Reshaping a minibinder for an Mth938-like domain

The binder covers a patch of loops and strand on a bacterial Mth938-like domain-containing protein. This surface is rich in aromatic side chains, with polar and acidic groups among them.

Target sequence: MRIDFYSFGEVVINGKKYTSDVIIFPNKVNSSWWRKEGHELNMEDIKGIIEAAPKVLIVGTGAFGYVEVKQEVKEFLKSNNIELIAEPTDKSCKLYNEKFQAEEQVIAALHLTC

Starting binder, 64 residues: SMSYEDVLRALENGDYSLEVMKGIMELVKNGKLTRGQIDRLLALMPPQKRAAMRDPVEYVLARQ

Predicted structure:
């Protein structure tokens, strides 16, 4: 999947506009994704990502970078050899496109607002 | 970096781009805006963007 552009509260992926948080898999977008705590990413938020077993997980921490990836998540990803990149969502979109174009096994989980 | 006047003018011209939103948040983080200026900037946003911006503004202000 390719990110066409991102703006505050919206992202366009393969020509389709999304206004809620998304997970971008290689061949699909999950637009029903939500997190239990608004400013956190916890283990229960990444179950579908774990099942897909990517080499790289990119986390878009919001337009202003206020989503905290909890330590338990960081430790789990490290022990399963999944590289974590957590950046503000505009930077995360650019990194995702670069890795996707390089044919890396990458998934992006994007928070679109704060 | 954008000043208060820069972001005010942008919102008055209907510019709700990520660059403008980041400019506003940078001003809030750096203590460069009065409460009245913050309220004015929020009021110029479409309702959906205003609602989405209120949380990060309050989050930052609570930590100062």
């Amino acid at each position: 999947m390719r990110i066409d552009f991102y703006s505050f509260g919206e992202v366009v992926i393969n020509g389709k506009k999304y206004t809620s948080d998304v997970i971008i898999f290689p061949n699909k977008v999950n637009s029903s994704w939500w997190r239990k705590e608004g400013h956190e990413l916890n283990m229960e938020d990444i179950k579908g990502i774990i099942e897909a077993a990517p080499k790289v997980l990119i986390v878009g921490t919001g337009a202003f970078g206020y989503v905290e990836v909890k330590q338990e998540v960081k430790e789990f990803l490290k022990s399963n050899n999944i590289e974590l990149i957590a950046e503000p969502t505009d930077k995360s979109c650019k990194l995702y496109n670069e890795k996707f174009q390089a044919e890396e096994q990458v998934i992006a989980a994007l928070h679109l607002t704060c | 970096s954008m000043s208060y006047e820069d972001v005010l003018r942008a919102l008055e011209n209907g510019d709700y781009s990520l660059e403008v939103m980041k400019g506003i948040m940078e001003l809030v983080k750096n203590g460069k805006l009065t409460r009245g200026q913050i309220d004015r900037l929020l009021a110029l946003m479409p309702p959906q963007k205003r609602a989405a911006m209120r949380d990060p503004v309050e989050y930052v202000l609570a930590r100062q």

The binder meets the target with its second and fourth helices. Nothing here is measured: all structures and effects on binding are computational predictions. Each mutant is made from, and compared with, the best design so far, called the parent.

Binder A52, in the fourth helix, rests against target F8 and T113. What is the predicted verdict on A52->L? Detrimental. The mutant cannot be placed reliably on the target, perhaps because leucine needs more room than this site offers.

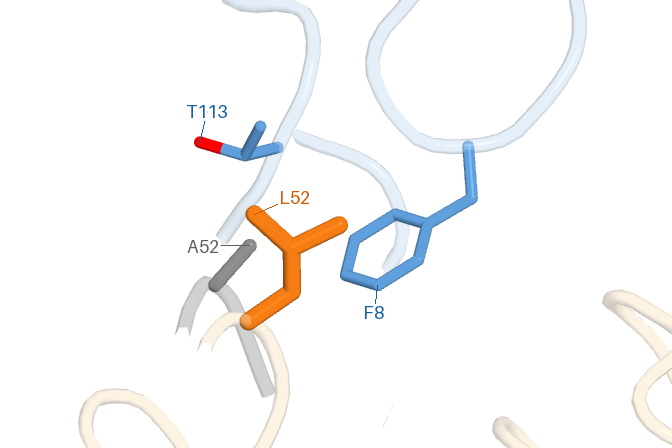
A52->L beside target F8 and T113, with the old side chain gray, the new one orange and target residues blue. In every panel, a dashed line is a polar contact in that particular model; the discussion ignores those that don't recur across predictions.

Further along that helix, binder Y59 lies against target H39 and Y66. Does Y59->W strengthen, weaken or preserve binding? Strengthens it, by this prediction. Tryptophan keeps both contacts and gains a hydrogen bond to H39, while binder D55 loses its own. The broader ring probably suits these aromatic neighbours. This mutant becomes the parent.

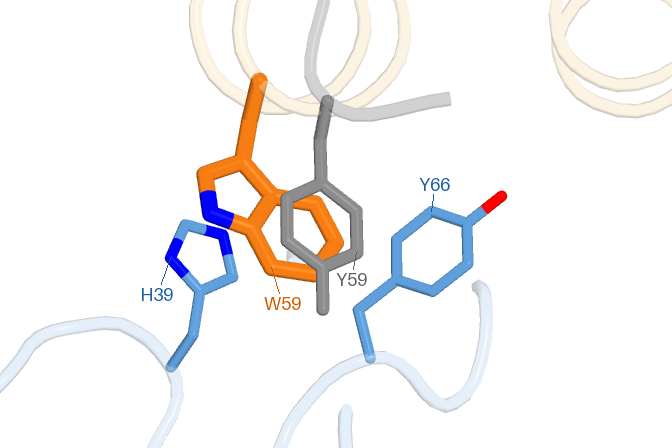
Y59->W with target H39 and Y66.

Binder M53, also in the fourth helix, touches target F8 and F64. Gain, loss or no change from M53->I? A large predicted loss. No dependable bound arrangement emerges. Isoleucine is hydrophobic too, but it branches near the backbone and may lack methionine's flexible reach.

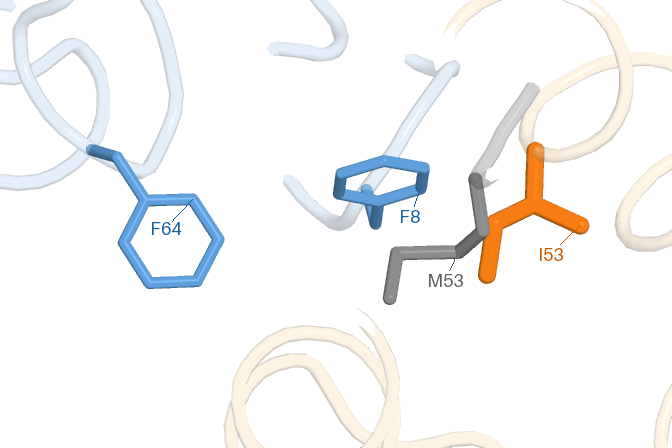
M53->I with target F8 and F64.

A turn earlier, binder K49 hydrogen-bonds to the backbone of target F8. Does K49->N compromise binding? Yes, severely, in the prediction. The binder's placement becomes uncertain. Asparagine is shorter and uncharged, so it may be unable to make the same bond.

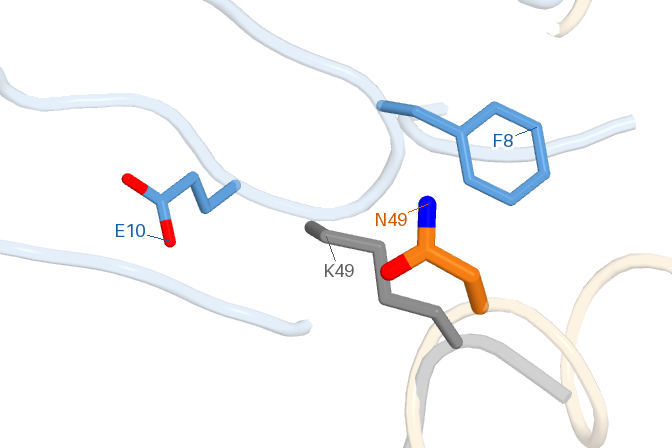
K49->N with target F8 and E10.

Binder M21, in the second helix, touches target F8 and F64, while binder K49 bonds to the F8 backbone. Do M21->K and K49->Q together tend to improve or spoil binding? They are predicted to spoil it badly, leaving no convincing complex. Putting a charge against aromatic rings and removing the original lysine could each be costly, but their effects cannot be separated.

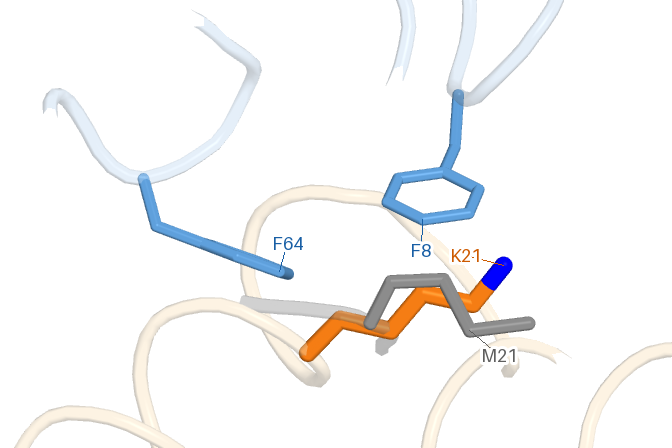
M21->K with target F8 and F64.

Binder M21 still sits against target F8 and F64, and binder Q48, in the fourth helix, just grazes target T19. What is the computed verdict on M21->F with Q48->R? Beneficial. F21 keeps both aromatic partners, R48 settles against T19, and binder K49 now leans on F8. Ring-to-ring packing and arginine's longer reach may both help, though neither is tested alone. Both changes pass into the parent.

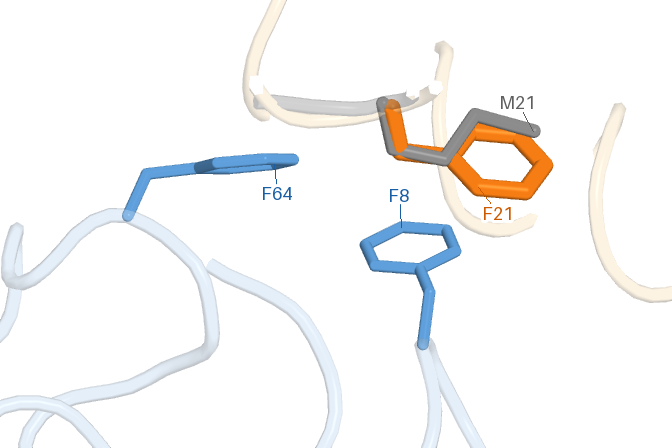
M21->F with target F8 and F64.

The methyl group of binder A52 meets target F8 and T113. What is the best estimate for A52->E: stronger, weaker or preserved binding? Much weaker, as modelled, with no trustworthy placement. Glutamate's charge may hurt, but since leucine also fares poorly, limited space is the simpler inference.

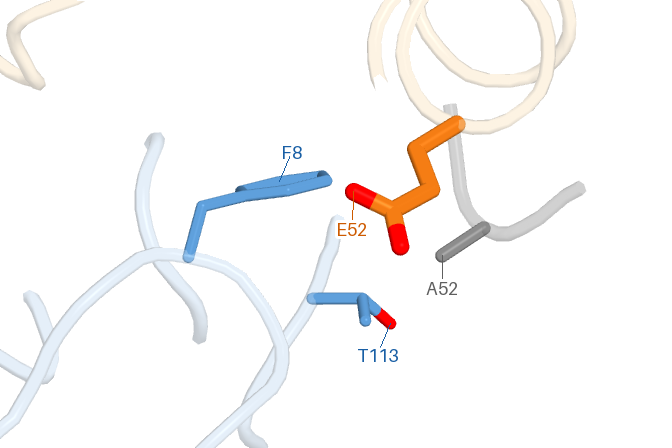
A52->E with target F8 and T113.

Binder M25, in the second helix, contacts target F64 and Y66. Is M25->F a gain, a loss or neither? A large computed loss. F25 keeps both partners and binder K49 gains a hydrogen bond to target S7, but binder F21 loses touch with F64. A second rigid ring may crowd its neighbour a turn away.

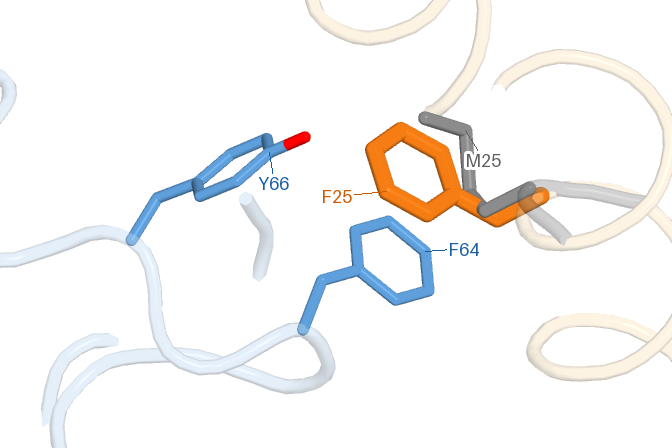
M25->F with target F64 and Y66.

Binder W59 lies against target H39 and Y66 and hydrogen-bonds to the histidine. Is binding compromised by W59->V? Yes, predicted binding suffers greatly, and the mutant finds no clear seat on the target. Valine offers neither a broad ring nor a side-chain hydrogen bond, which plausibly explains the loss.

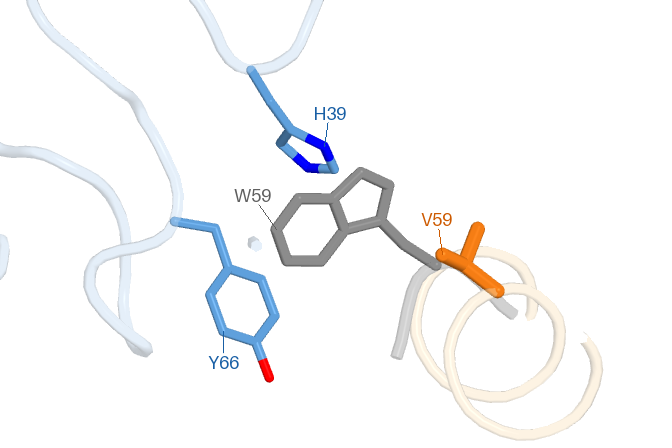
W59->V with target H39 and Y66.

Next door, binder V60 touches target Y66. Is V60->I likely to improve or spoil binding? It is expected to spoil it badly. I60 still touches Y66, while binder K49 stops leaning on target F8. The extra bulk might shift the helix, but the contacts do not explain so large an effect.

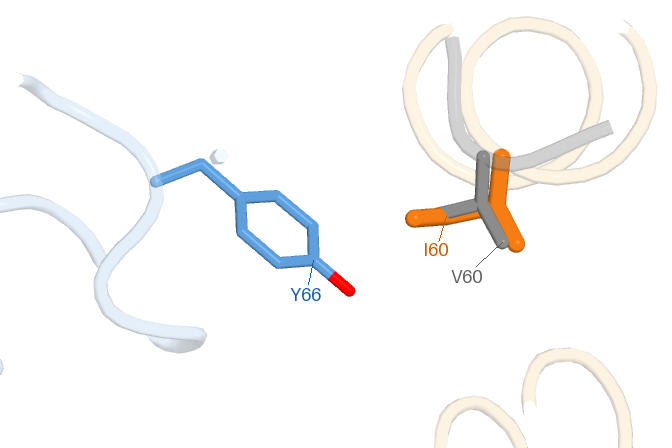
V60->I with target Y66.

Binder L18, in the second helix, touches target Y6 and D90. In this parent, binder D55, in the fourth helix, again hydrogen-bonds to target H39. What is the verdict on L18->I with D55->N? Strongly detrimental, as computed. I18 adds contacts with target F8 and A63, and binder K49 bonds to target S7. However, N55 has no lasting partner and binder V60 leaves target Y66. These losses may outweigh the gains, though this pair alone cannot show which change is responsible.

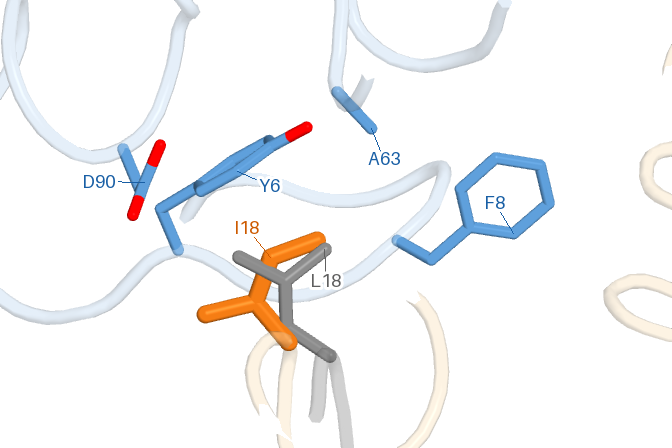
L18->I with target Y6, F8, A63 and D90.

Binder K49 leans on target F8 and bonds to its backbone. Would K49->R strengthen, weaken or preserve binding? Roughly preserve it, by this prediction. Arginine trades those contacts for a salt bridge to target E10, suggesting that a long, positive side chain can serve here in more than one way. The parent keeps lysine.

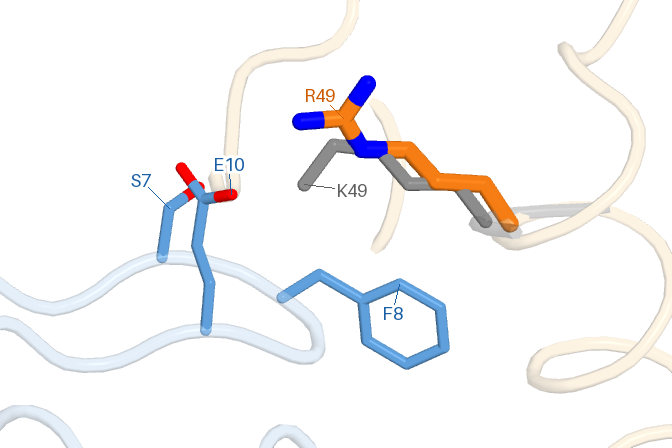
K49->R with target S7, F8 and E10.

Binder P56, in the fourth helix, touches only target F64 in this parent. Gain, loss or no change from P56->I? A large predicted gain. Isoleucine reaches target F8, F64, Y66, T113 and C114. It probably fills a hydrophobic hollow that proline leaves partly empty, and it also supplies a backbone NH that may help the helix. This mutant becomes the parent.

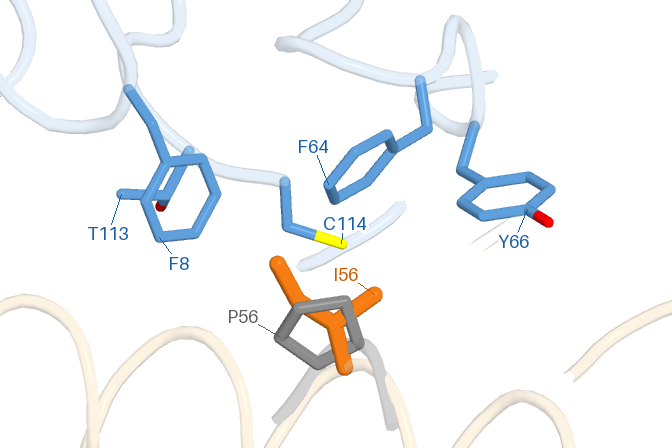
P56->I with target F8, F64, Y66, T113 and C114.

Binder I56 now sits among those target residues, and binder W59 lies against target H39 and Y66. Do I56->T and W59->Y together compromise binding? Yes, heavily, in the prediction. T56 loses target F8 and T113, Y59 keeps both partners, and binder M25 slips off Y66. The smaller, polar threonine probably fills the hollow less well, but the mutant also undoes the earlier favorable change at 59, so both may contribute.

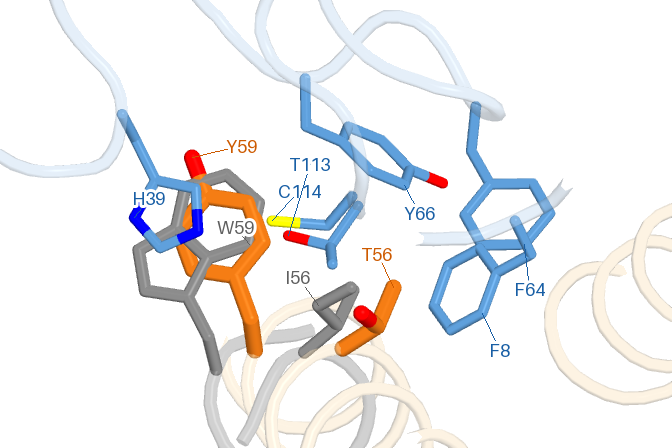
I56->T and W59->Y with target F8, H39, F64, Y66, T113 and C114.

Binder K22, in the second helix, lies along target F64 and forms a salt bridge with target D90. Binder R48 touches target T19. Do K22->P and R48->H tend to improve or spoil binding? They spoil modelled binding considerably. P22 keeps F64 but lacks the salt bridge, and H48 touches target G9 instead of T19. Proline may also distort the helix, though neither change is isolated.

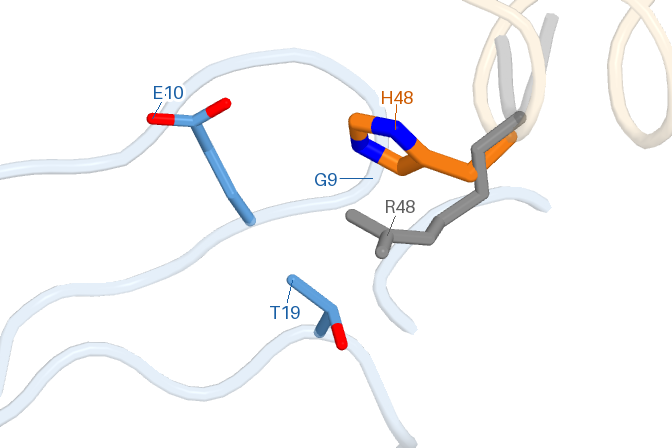
R48->H with target G9, E10 and T19.

The parent's K22 still contacts target F64 and pairs with target D90. What is the predicted verdict on K22->S alone? Detrimental. Serine keeps F64 but loses the salt bridge, the likely cause. Nearby, binder L18 exchanges target Y6 for A63, and binder M25 loses target Y66.

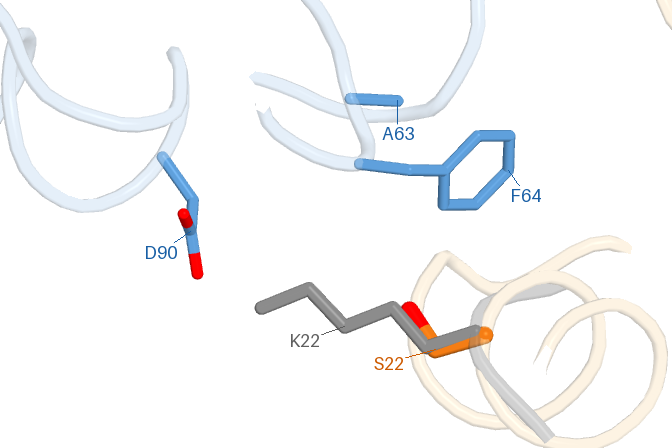
K22->S with target A63, F64 and D90.

Binder F21 touches target F8 and F64, and binder M25 touches target F64 and Y66. Would F21->L with M25->F strengthen, weaken or preserve binding? Weaken it greatly, by this computed estimate. F25 keeps its partners, but L21 reaches only F8. Binder K49 loses its packing against F8 and a salt bridge it makes to target E10 in this parent, and binder I56 loses Y66. A smaller neighbour does not appear to rescue phenylalanine at 25, although leucine may carry its own cost.

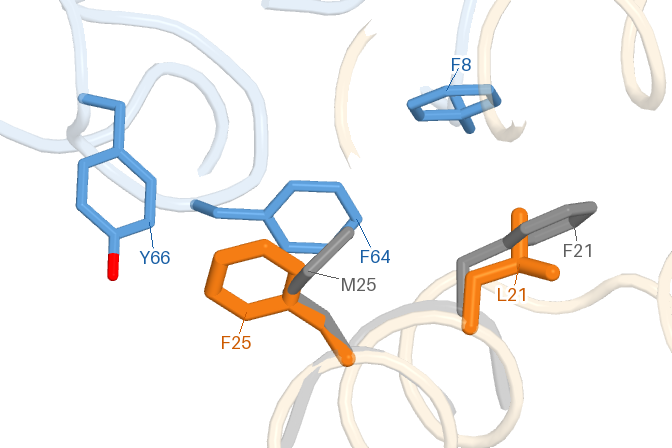
F21->L and M25->F with target F8, F64 and Y66.

Binder L18 rests against target Y6 and D90. Gain, loss or no change from L18->I by itself? Essentially no change is predicted, and the parent keeps leucine. Isoleucine again adds target F8 and A63, so extra contacts need not mean a better design. This points toward D55->N as the trouble in the earlier pair, although the parent has since changed.

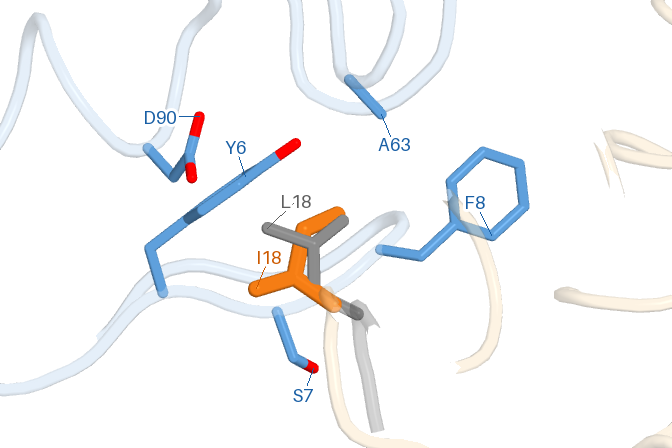
L18->I with target Y6, S7, F8, A63 and D90.

Binder M53 spans target F8 and F64. Does M53->V compromise binding? Yes, predicted binding is weaker. Valine reaches only F8, while binder M25 loses target Y66 and binder L18 gains target A63. As with isoleucine at 53, a shorter, branched side chain seems a poor substitute for methionine.

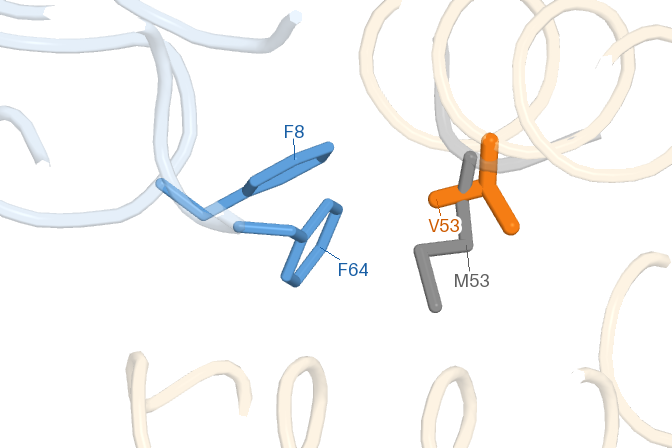
M53->V with target F8 and F64.

The best design overall carries M21->F, Q48->R, P56->I and Y59->W. It is predicted to bind far better than the starting binder, and its interface is modelled with confidence.

Final sequence: SMSYEDVLRALENGDYSLEVFKGIMELVKNGKLTRGQIDRLLALMPPRKRAAMRDIVEWVLARQ

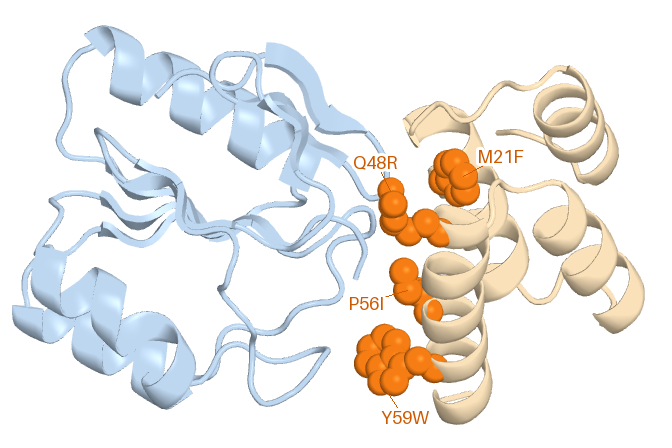
The final complex, with the target pale blue, the binder pale orange and side chains that differ from the start as orange spheres.

For this target, the predictions favor closely fitted hydrophobic side chains over its F8, F64 and Y66. On the binder, that means isoleucine at 56, the clearest single gain, with flexible methionines at 25 and 53 and small residues at 52 and 60, namely alanine and valine. Tryptophan at 59 suits target H39 and Y66. Phenylalanine at 21 and arginine at 48 are favored as a pair, and position 18 accepts leucine or isoleucine.

Around that core, the predictions favor long, positive binder side chains: lysine at 22 for target D90, and lysine or arginine at 49 for the target's F8 backbone or E10. Aspartate at binder position 55 is probably worth keeping. They argue against added bulk at 52 or 60, phenylalanine at 25, branching near the backbone at 53, a small residue at 59, and short, uncharged replacements for either interface lysine.